# Designing a minibinder for a flavin reductase family protein

The target is a flavin reductase family protein from Bacillota.

Target sequence: MQIKVNYEDIFERLNGQLPKGVFLNTDFEGKYNTMTIGWALMGICWGQPVVCVAVRFSRYTYELLEQSGKFTLSIPKSGAMTKELSLCGSRSGRDVDKFELCGFKKSNIIDKCDLHIECEVVQKTAMNKDFIEKSIKSRYYRTDDYHMFYFGKITDCYYTKEG

Starting binder sequence: MTLEEIAELYGAEAAEAFYEFARENYDEEDVEELLKLADELSDNKLAFVGTDYFEGFDDFDADELIKNFNIIVDVLDLVYEELQ

Modelled complex:
């Protein structure tokens, strides 16, 4: 059962959880993937609510997002799912079935999370390495594995209850 | 950057605690791998602090390790340089 909410009502839930991570999910032609992310922005752009997520070019999620044009953020309850967040952030969906390993039902959401933000990509921009301040570049991009920024308009935002 | 400079920028207690731990527990290969992981997992700090490298460092819990990510990386850079 979905309980629809406005993005303004959940801004603190998303931003409060980002330091520990949220699940970024996408699917394309029956392939489902999730990865843990800690870098996202939420606000107003183009006159509407938008989520911007950062995905390194090396990630399996990048390959899927390029084809699907959509993503969902699933937000765990505070203090929950620490092991799943760690596993989904350090393992590649190319190598392991993260849904099976974590006991997640295959879906565009993580069924153990209670808050979900569904987005359709409306803009993307490759990070321009020539504009990155030097200390940021040396801290976060030693291996030259930059991010694509995906800007997704929010199409649905809801809590889920277990039936 | 020196340990004194790191301590001045971020806080002496955290920098010194992790520096002592790193010098006691890591060889050059450990520090090199940790620096690689810090780069690869900088956008997922929970995965970074959840690696086995932080087992035994009891001064910080996972939240404090995440909060002090920049200190940890600066100290690792220093230790790596010292082990050359």
């Amino acid at each position: 059962m979905q309980i629809k909410v406005n993005y303004e009502d959940i801004f603190e839930r998303l931003n409060g959880q980002l330091p520990k991570g949220v699940f970024l999910n996408t699917d394309f032609e029956g392939k489902y993937n999730t990865m843990t992310i800690g870098w996202a922005l939420m606000g107003i752009c183009w006159g509407q609510p938008v989520v911007c997520v950062a995905v390194r070019f090396s990630r399996y999620t990048y390959e899927l997002l390029e084809q699907s044009g959509k993503f969902t953020l699933s937000i765990p309850k505070s203090g929950a799912m620490t092991k799943e967040l760690s596993l989904c952030g350090s393992r590649s969906g190319r190598d392991v079935d993260k849904f099976e390993l974590c006991g997640f039902k295959k879906s565009n959401i993580i069924d153990k999370c209670d808050l979900h933000i569904e987005c359709e990509v409306v803009q993307k921009t490759a990070m321009n390495k020539d504009f990155i301040e030097k200390s940021i570049k040396s801290r976060y991009y030693r291996t030259d594995d930059y991010h694509m920024f995906y800007f997704g308009k929010i199409t649905d935002c809801y809590y889920t209850k277990e039936g | 950057m020196t340990l004194e400079e790191i301590a001045e920028l971020y806080g002496a207690e955290a920098a010194e605690a992790f520096y002592e731990f790193a010098r006691e527990n890591y060889d050059e290969e450990d520090v090199e791998e940790l620096l690689k992981l810090a780069d690869e997992l900088s956008d997922n700090k929970l995965a970074f602090v959840g690696t086995d490298y932080f087992e035994g460092f009891d001064d910080f819990d996972a939240d404090e390790l995440i909060k002090n990510f920049n200190i940890i990386v600066d100290v690792l850079d220093l230790v790596y340089e010292e082990l050359q």

All structures and effects on binding here are predictions rather than measurements, and they may be mistaken.

## 1. E40S/F69Y

What does E40S/F69Y do to the starting binder? It is predicted to strengthen binding. Binder position 40 keeps its backbone hydrogen bond to target R59 and adds another to R56. In helix 5, F69 rests against target Y140, while the tyrosine replacing it also reaches R139. Either mutation could be responsible, and both enter the parent sequence, the best design so far and the basis for the next trial.

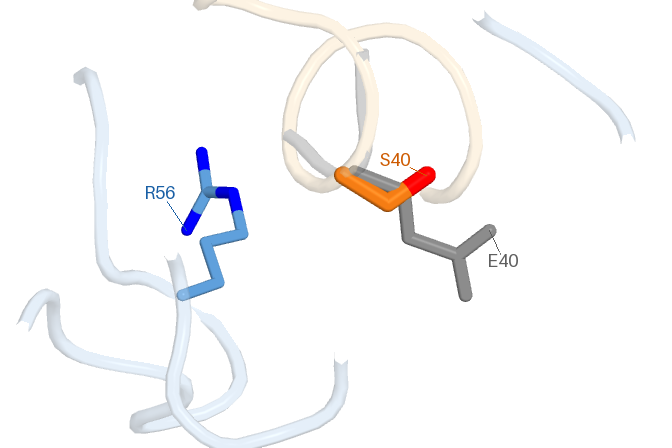
E40S beside target R56, with the old side chain in gray, the new one in orange and the target in blue. Throughout, dashed lines are the polar contacts of just the one model drawn; the text counts only contacts that most of the models share.

## 2. A47L

How does A47L, in helix 4, fare? The modelled interaction gets much weaker. The binder's alanine lies against target G89, and with leucine no reliable bound arrangement emerges. Glycine lets a neighbor come very close to the backbone, so there is probably room for a methyl group and little more. A47 stays.

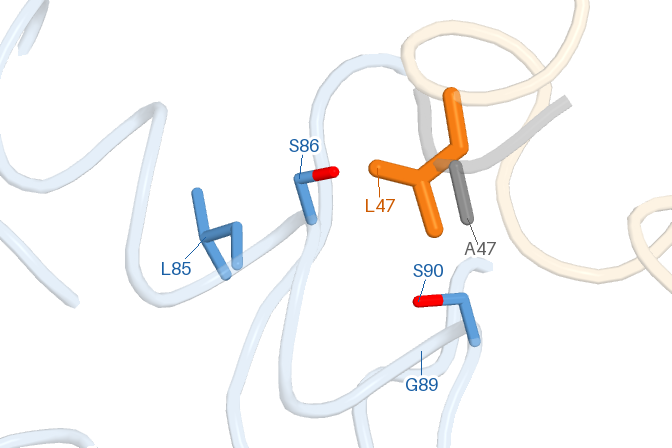
A47L with target L85, S86, G89 and S90.

## 3. D39L/S42E

What follows from D39L/S42E? The pair is predicted to be severely damaging. Binder D39 hydrogen-bonds to the target backbone from Y141 to T143, while S42 bonds to target R56 and touches Y140. The variant cannot be placed on the target with confidence and is dropped. Leucine's side chain cannot accept hydrogen bonds, and glutamate may crowd the serine's site, but their effects cannot be separated.

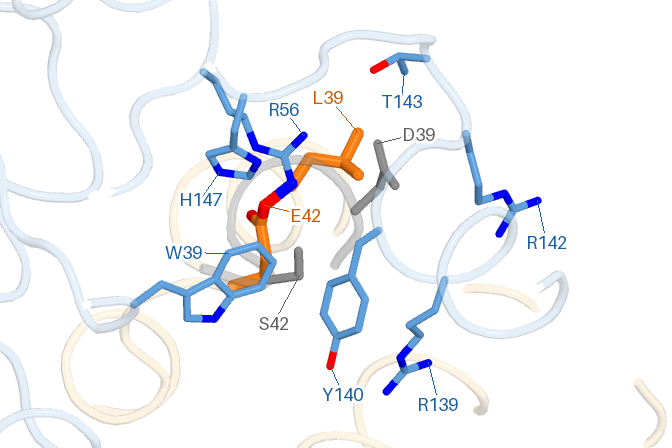
D39L/S42E among target W39, R56, R139, Y140, R142, T143 and H147.

## 4. D43I/V73E

Suppose the binder loses one acid and gains another, through D43I/V73E? Predicted binding weakens sharply, and the parent sequence stands. Binder D43 forms salt bridges with target R56 and R59 and a hydrogen bond with H147, while V73 leans on target R139. The variant yields no convincing complex. Removing the acid from the arginines is a plausible cause, though V73E may contribute.

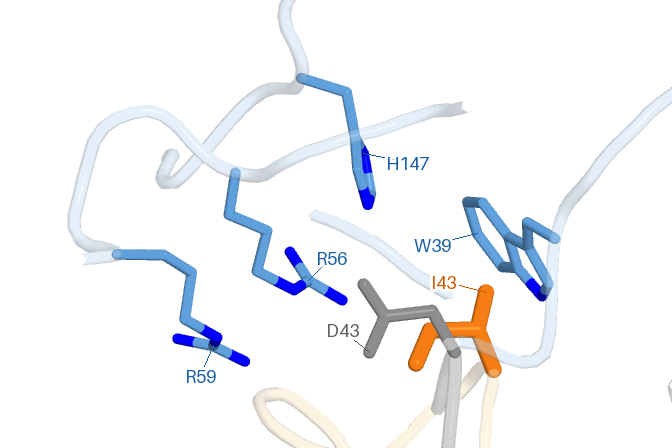
D43I laid onto the earlier design's pose, with target W39, R56, R59 and H147.

## 5. L46V

What if a hydrophobic side chain is shortened with L46V? This is predicted to be tolerated, with binding about the same. Valine keeps leucine's contacts with target K20 and L85, loses T82 and adds a backbone hydrogen bond to S86. Elsewhere, binder helix 3 gains packing, while helix 5 loses its salt bridge to target K20 and some packing on R139. These shifts may cancel out, and L46 is retained.

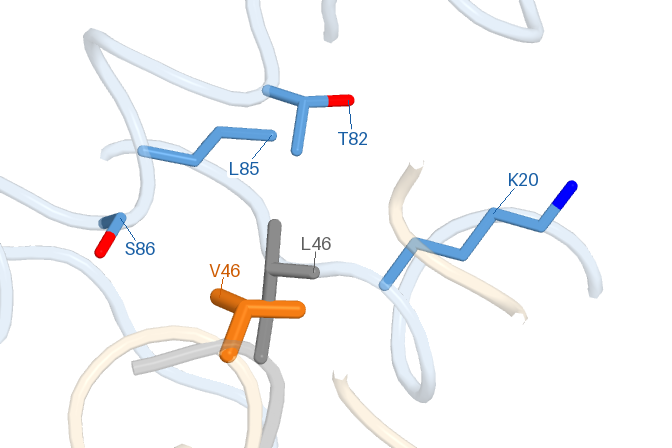
L46V near target K20, T82, L85 and S86.

## 6. L35A/Y69M

Where does L35A/Y69M lead? It leads to a far weaker modelled interaction, and neither mutation is kept. Binder L35 only grazes target R142, whereas Y69 lies against target R139 and Y140. The variant has no dependable binding position. Flexible methionine may be a poor substitute for a flat ring, or L35 may support the binder's own fold.

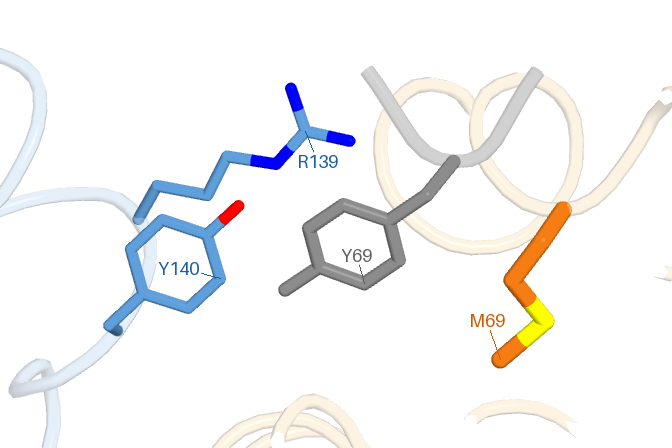
Y69M next to target R139 and Y140.

## 7. D43Q/N70Y

How does the binder respond to D43Q/N70Y? The combination is predicted to be highly damaging and is set aside. Glutamine removes the charge that binder D43 offers target R56 and R59, and tyrosine puts a bulky ring where N70 hydrogen-bonds to target R139. Either could explain why no credible complex is found.

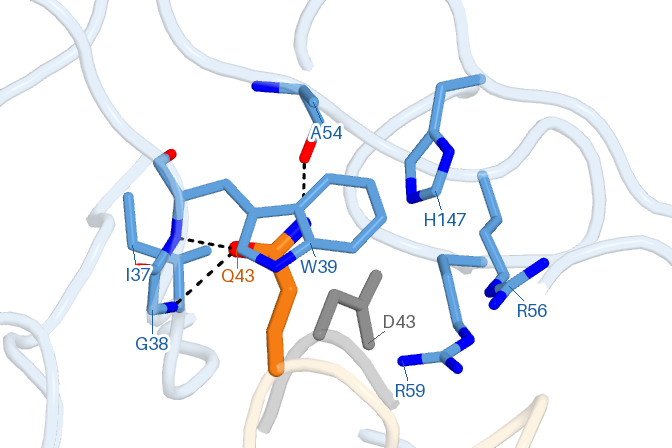
D43Q with target I37, G38, W39, A54, R56, R59 and H147.

## 8. N44Y

What about N44Y, in the loop between binder helices 3 and 4? It is predicted to weaken binding greatly. The asparagine nestles against target T36 and hydrogen-bonds to the backbone of G89. With tyrosine, the binder's placement becomes uncertain, perhaps because the ring is too large to sit so near the target's main chain. N44 remains.

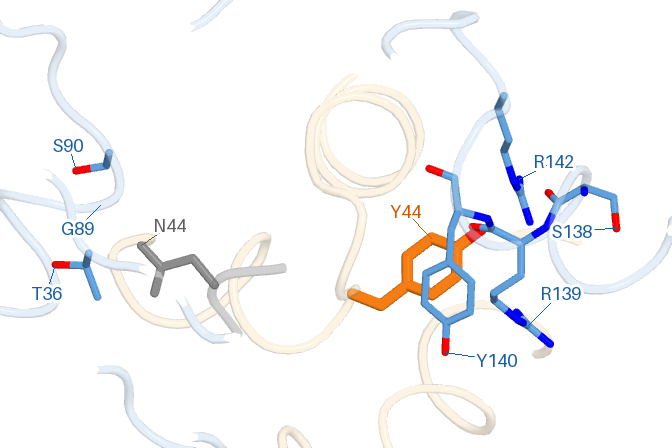
N44Y laid onto the earlier design's pose, with target T36, G89, S90, S138, R139, Y140 and R142.

## 9. D43I

What does D43I do without V73E? Alone, it still makes the modelled interaction much weaker, and it is discarded. Isoleucine might in principle lie against target W39, as aspartate does, but its side chain cannot bond to R56, R59 or H147. No trustworthy bound structure results, which suggests that hydrophobic contact cannot replace this polar network.

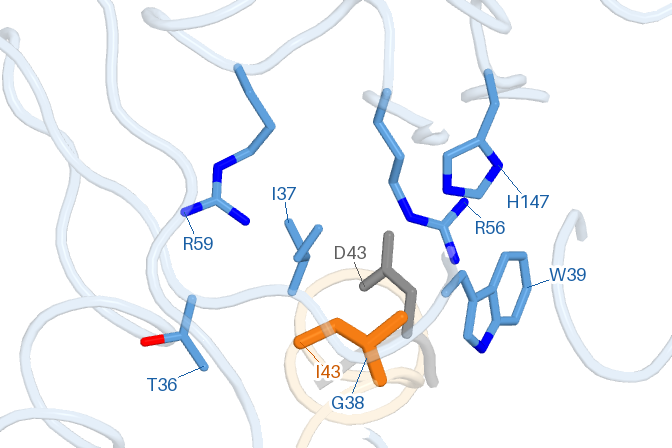
D43I amid target T36, I37, G38, W39, R56, R59 and H147.

## 10. D43N

And D43N, which keeps aspartate's shape without its charge? This too is predicted to be severely damaging. Asparagine can make hydrogen bonds but cannot form salt bridges with target R56 and R59, and again the binder finds no clear position. Every replacement tried here is neutral, and this closest match points most directly to a need for negative charge. The parent sequence keeps D43.

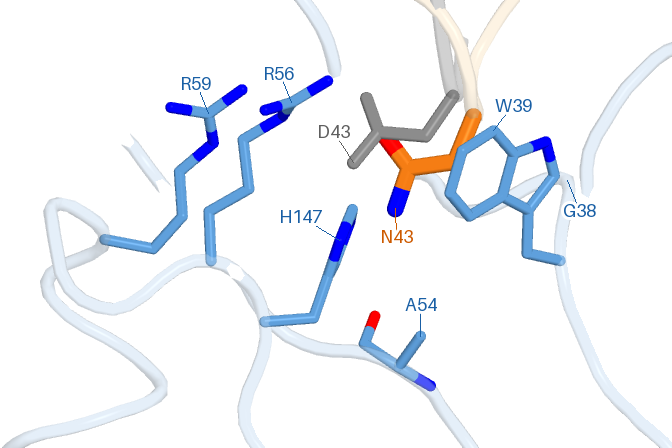
D43N with target G38, W39, A54, R56, R59 and H147.

## 11. N70Q

What comes of adding one methylene group through N70Q? The modelled interaction gets weaker, so the mutation is left behind. Binder N70 both hydrogen-bonds to target R139 and rests against it. Glutamine bonds to R139 and Y140, but the packing on R139 disappears, both here and at binder Y69. The longer side chain may fit less snugly, at a cost that the added hydrogen bond does not repay.

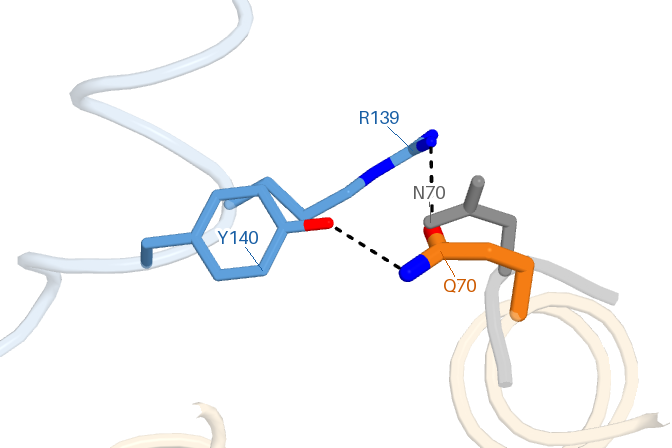
N70Q beside target R139 and Y140.

## 12. K45E

What happens when K45E reverses a charge in helix 4? Predicted binding falls steeply, and K45 is kept. The binder's lysine only brushes target P19 and Y140, so direct contacts do not explain why the variant lacks a reliable bound structure. Another acid close to binder D43 might disturb the local charge balance or the loop's shape.

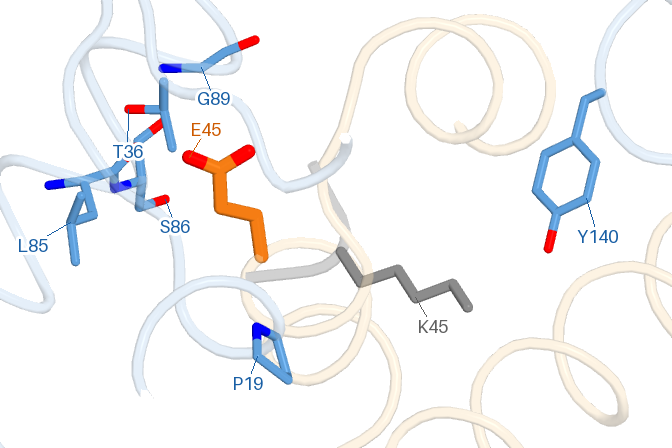
K45E with target P19, T36, L85, S86, G89 and Y140.

## 13. D39E

How does lengthening an acid with D39E play out? It is predicted to be advantageous and joins the parent sequence. Glutamate gives up aspartate's hydrogen bond to the backbone of target Y141, keeps those to R56, R142 and T143, and extends its packing to Y140 and T143. Nearby, binder S42 gains a backbone hydrogen bond to target W39, while N44 and A47 settle against target G89 and S90, respectively. The extra reach may let this whole stretch of the binder sit more closely.

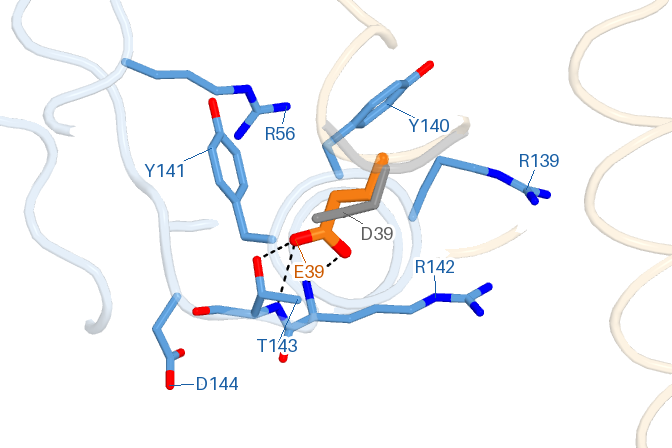
D39E alongside target R56 and R139 through D144.

## 14. G50N

What is the effect of adding a side chain with G50N? The mutation is predicted to weaken binding substantially. Binder G50 scarcely meets target S86, whereas asparagine presses against it and forms a hydrogen bond. However, binder A47 loses its contact with S86, and Y69 comes away from target R139 and Y140. The added bulk seems to shift the binder, buying a local contact at the expense of others. Glycine stays.

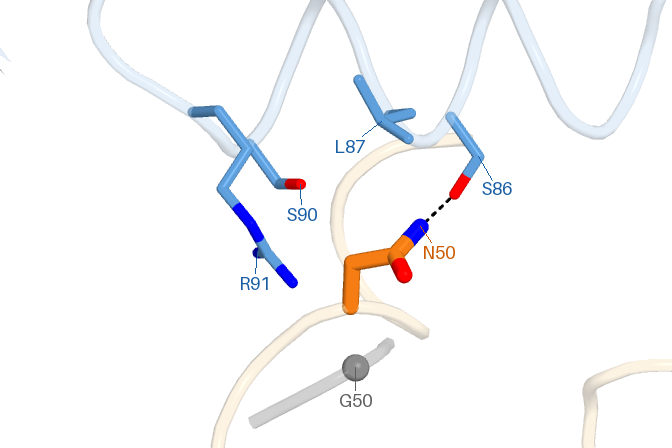
G50N with target S86, L87, S90 and R91, the old binder laid onto the new pose.

## 15. K45R

How does K45R compare with the parent sequence? It is predicted to be tolerated, with no clear change in binding. Lysine makes only glancing contact with target P19, while arginine hydrogen-bonds to target Y140. Taken with K45E, this suggests that charge matters more here than that particular bond. The mutation is not carried forward.

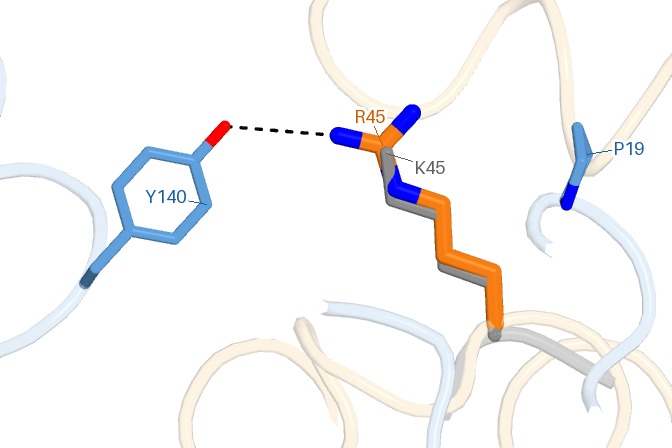
K45R near target P19 and Y140.

## 16. D74Y/D77W

What if aromatic rings replace acids on helix 5, as in D74Y/D77W? The modelled interaction gets far weaker, and both aspartates are retained. Binder D74's salt bridge to target R139 becomes a hydrogen bond, and D77's salt bridge to target R142 becomes simple packing. Binder N44, A47 and Y69 also lose contacts. Rings can pair well with arginine, but charge appears to serve better at one or both of these positions.

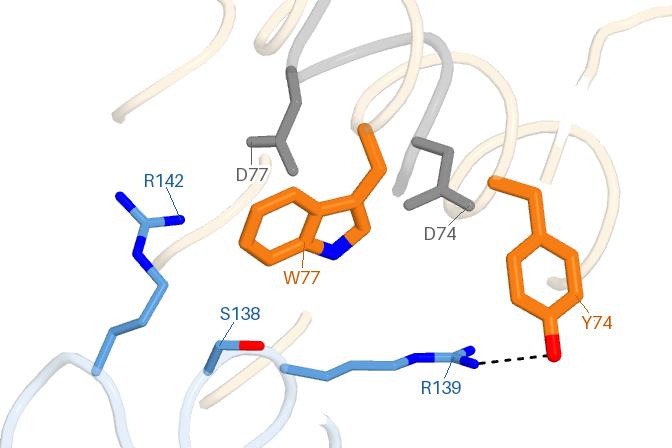
D74Y/D77W facing target S138, R139 and R142.

## 17. L46I/N70D

What does L46I/N70D bring? It is predicted to strengthen binding, and both mutations are adopted. Isoleucine touches target K20, T82 and L85, just as leucine does. Aspartate preserves asparagine's packing against target R139 and turns the hydrogen bond into a salt bridge, while binder D43 gains packing on target H147. The new charge pair is an appealing explanation, but neither mutation is tested alone.

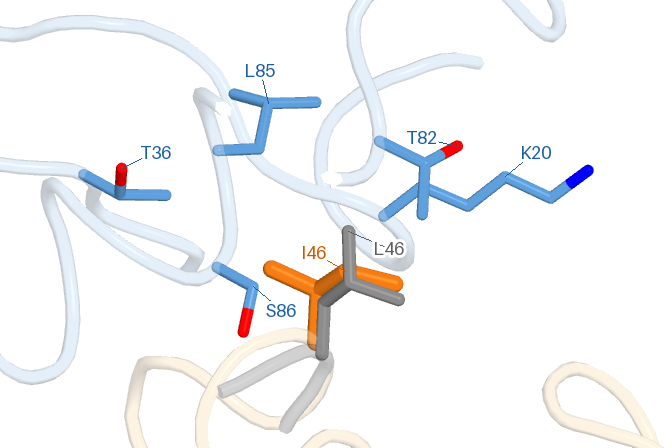
L46I with target K20, T36, T82, L85 and S86.

## The resulting design

The best design overall carries D39E/E40S/L46I/F69Y/N70D, and its modelled interaction is much stronger than the starting binder's, with a confidently predicted interface.

Final binder sequence: MTLEEIAELYGAEAAEAFYEFARENYDEEDVEELLKLAESLSDNKIAFVGTDYFEGFDDFDADELIKNYDIIVDVLDLVYEELQ

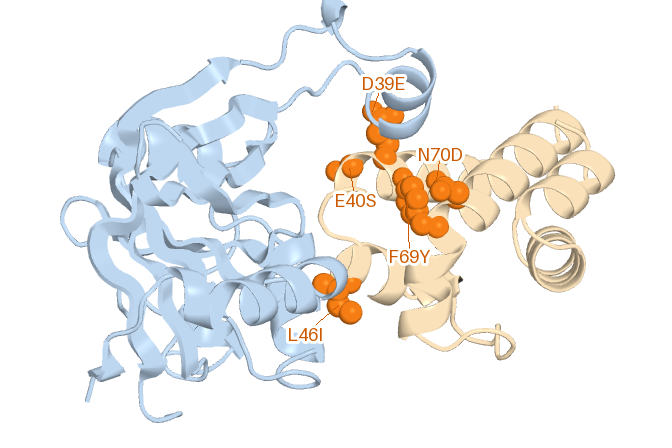
The whole final complex, with the target in pale blue, the binder in pale orange and side chains that differ from the start as orange spheres.

## What does this target want from a binder?

The predictions favor acids placed against the target's arginines. The clearest case is binder D43, which engages target R56, R59 and H147. On binder helix 5, D70 and D74 pair with target R139, D77 with R142, and D63 with the lysine K20. At binder position 39, glutamate is favored over aspartate for spanning target Y140 to T143.

Around these charges, the models prefer a close fit: small polar side chains at binder positions 40, 42 and 44, alanine at 47 and glycine at 50. Binder position 46 accepts a branched hydrophobic residue against target K20 and L85, and position 45 takes lysine or arginine. Binder Y69 and V73 supply packing on target R139, though their separate contributions are untested.

The predictions argue against neutralizing binder D43, putting an acid at 45, lengthening the side chain at 70, exchanging the acids at 74 and 77 together for aromatics, or adding bulk at 44, 47 or 50, where the binder runs close to target S86 through S90.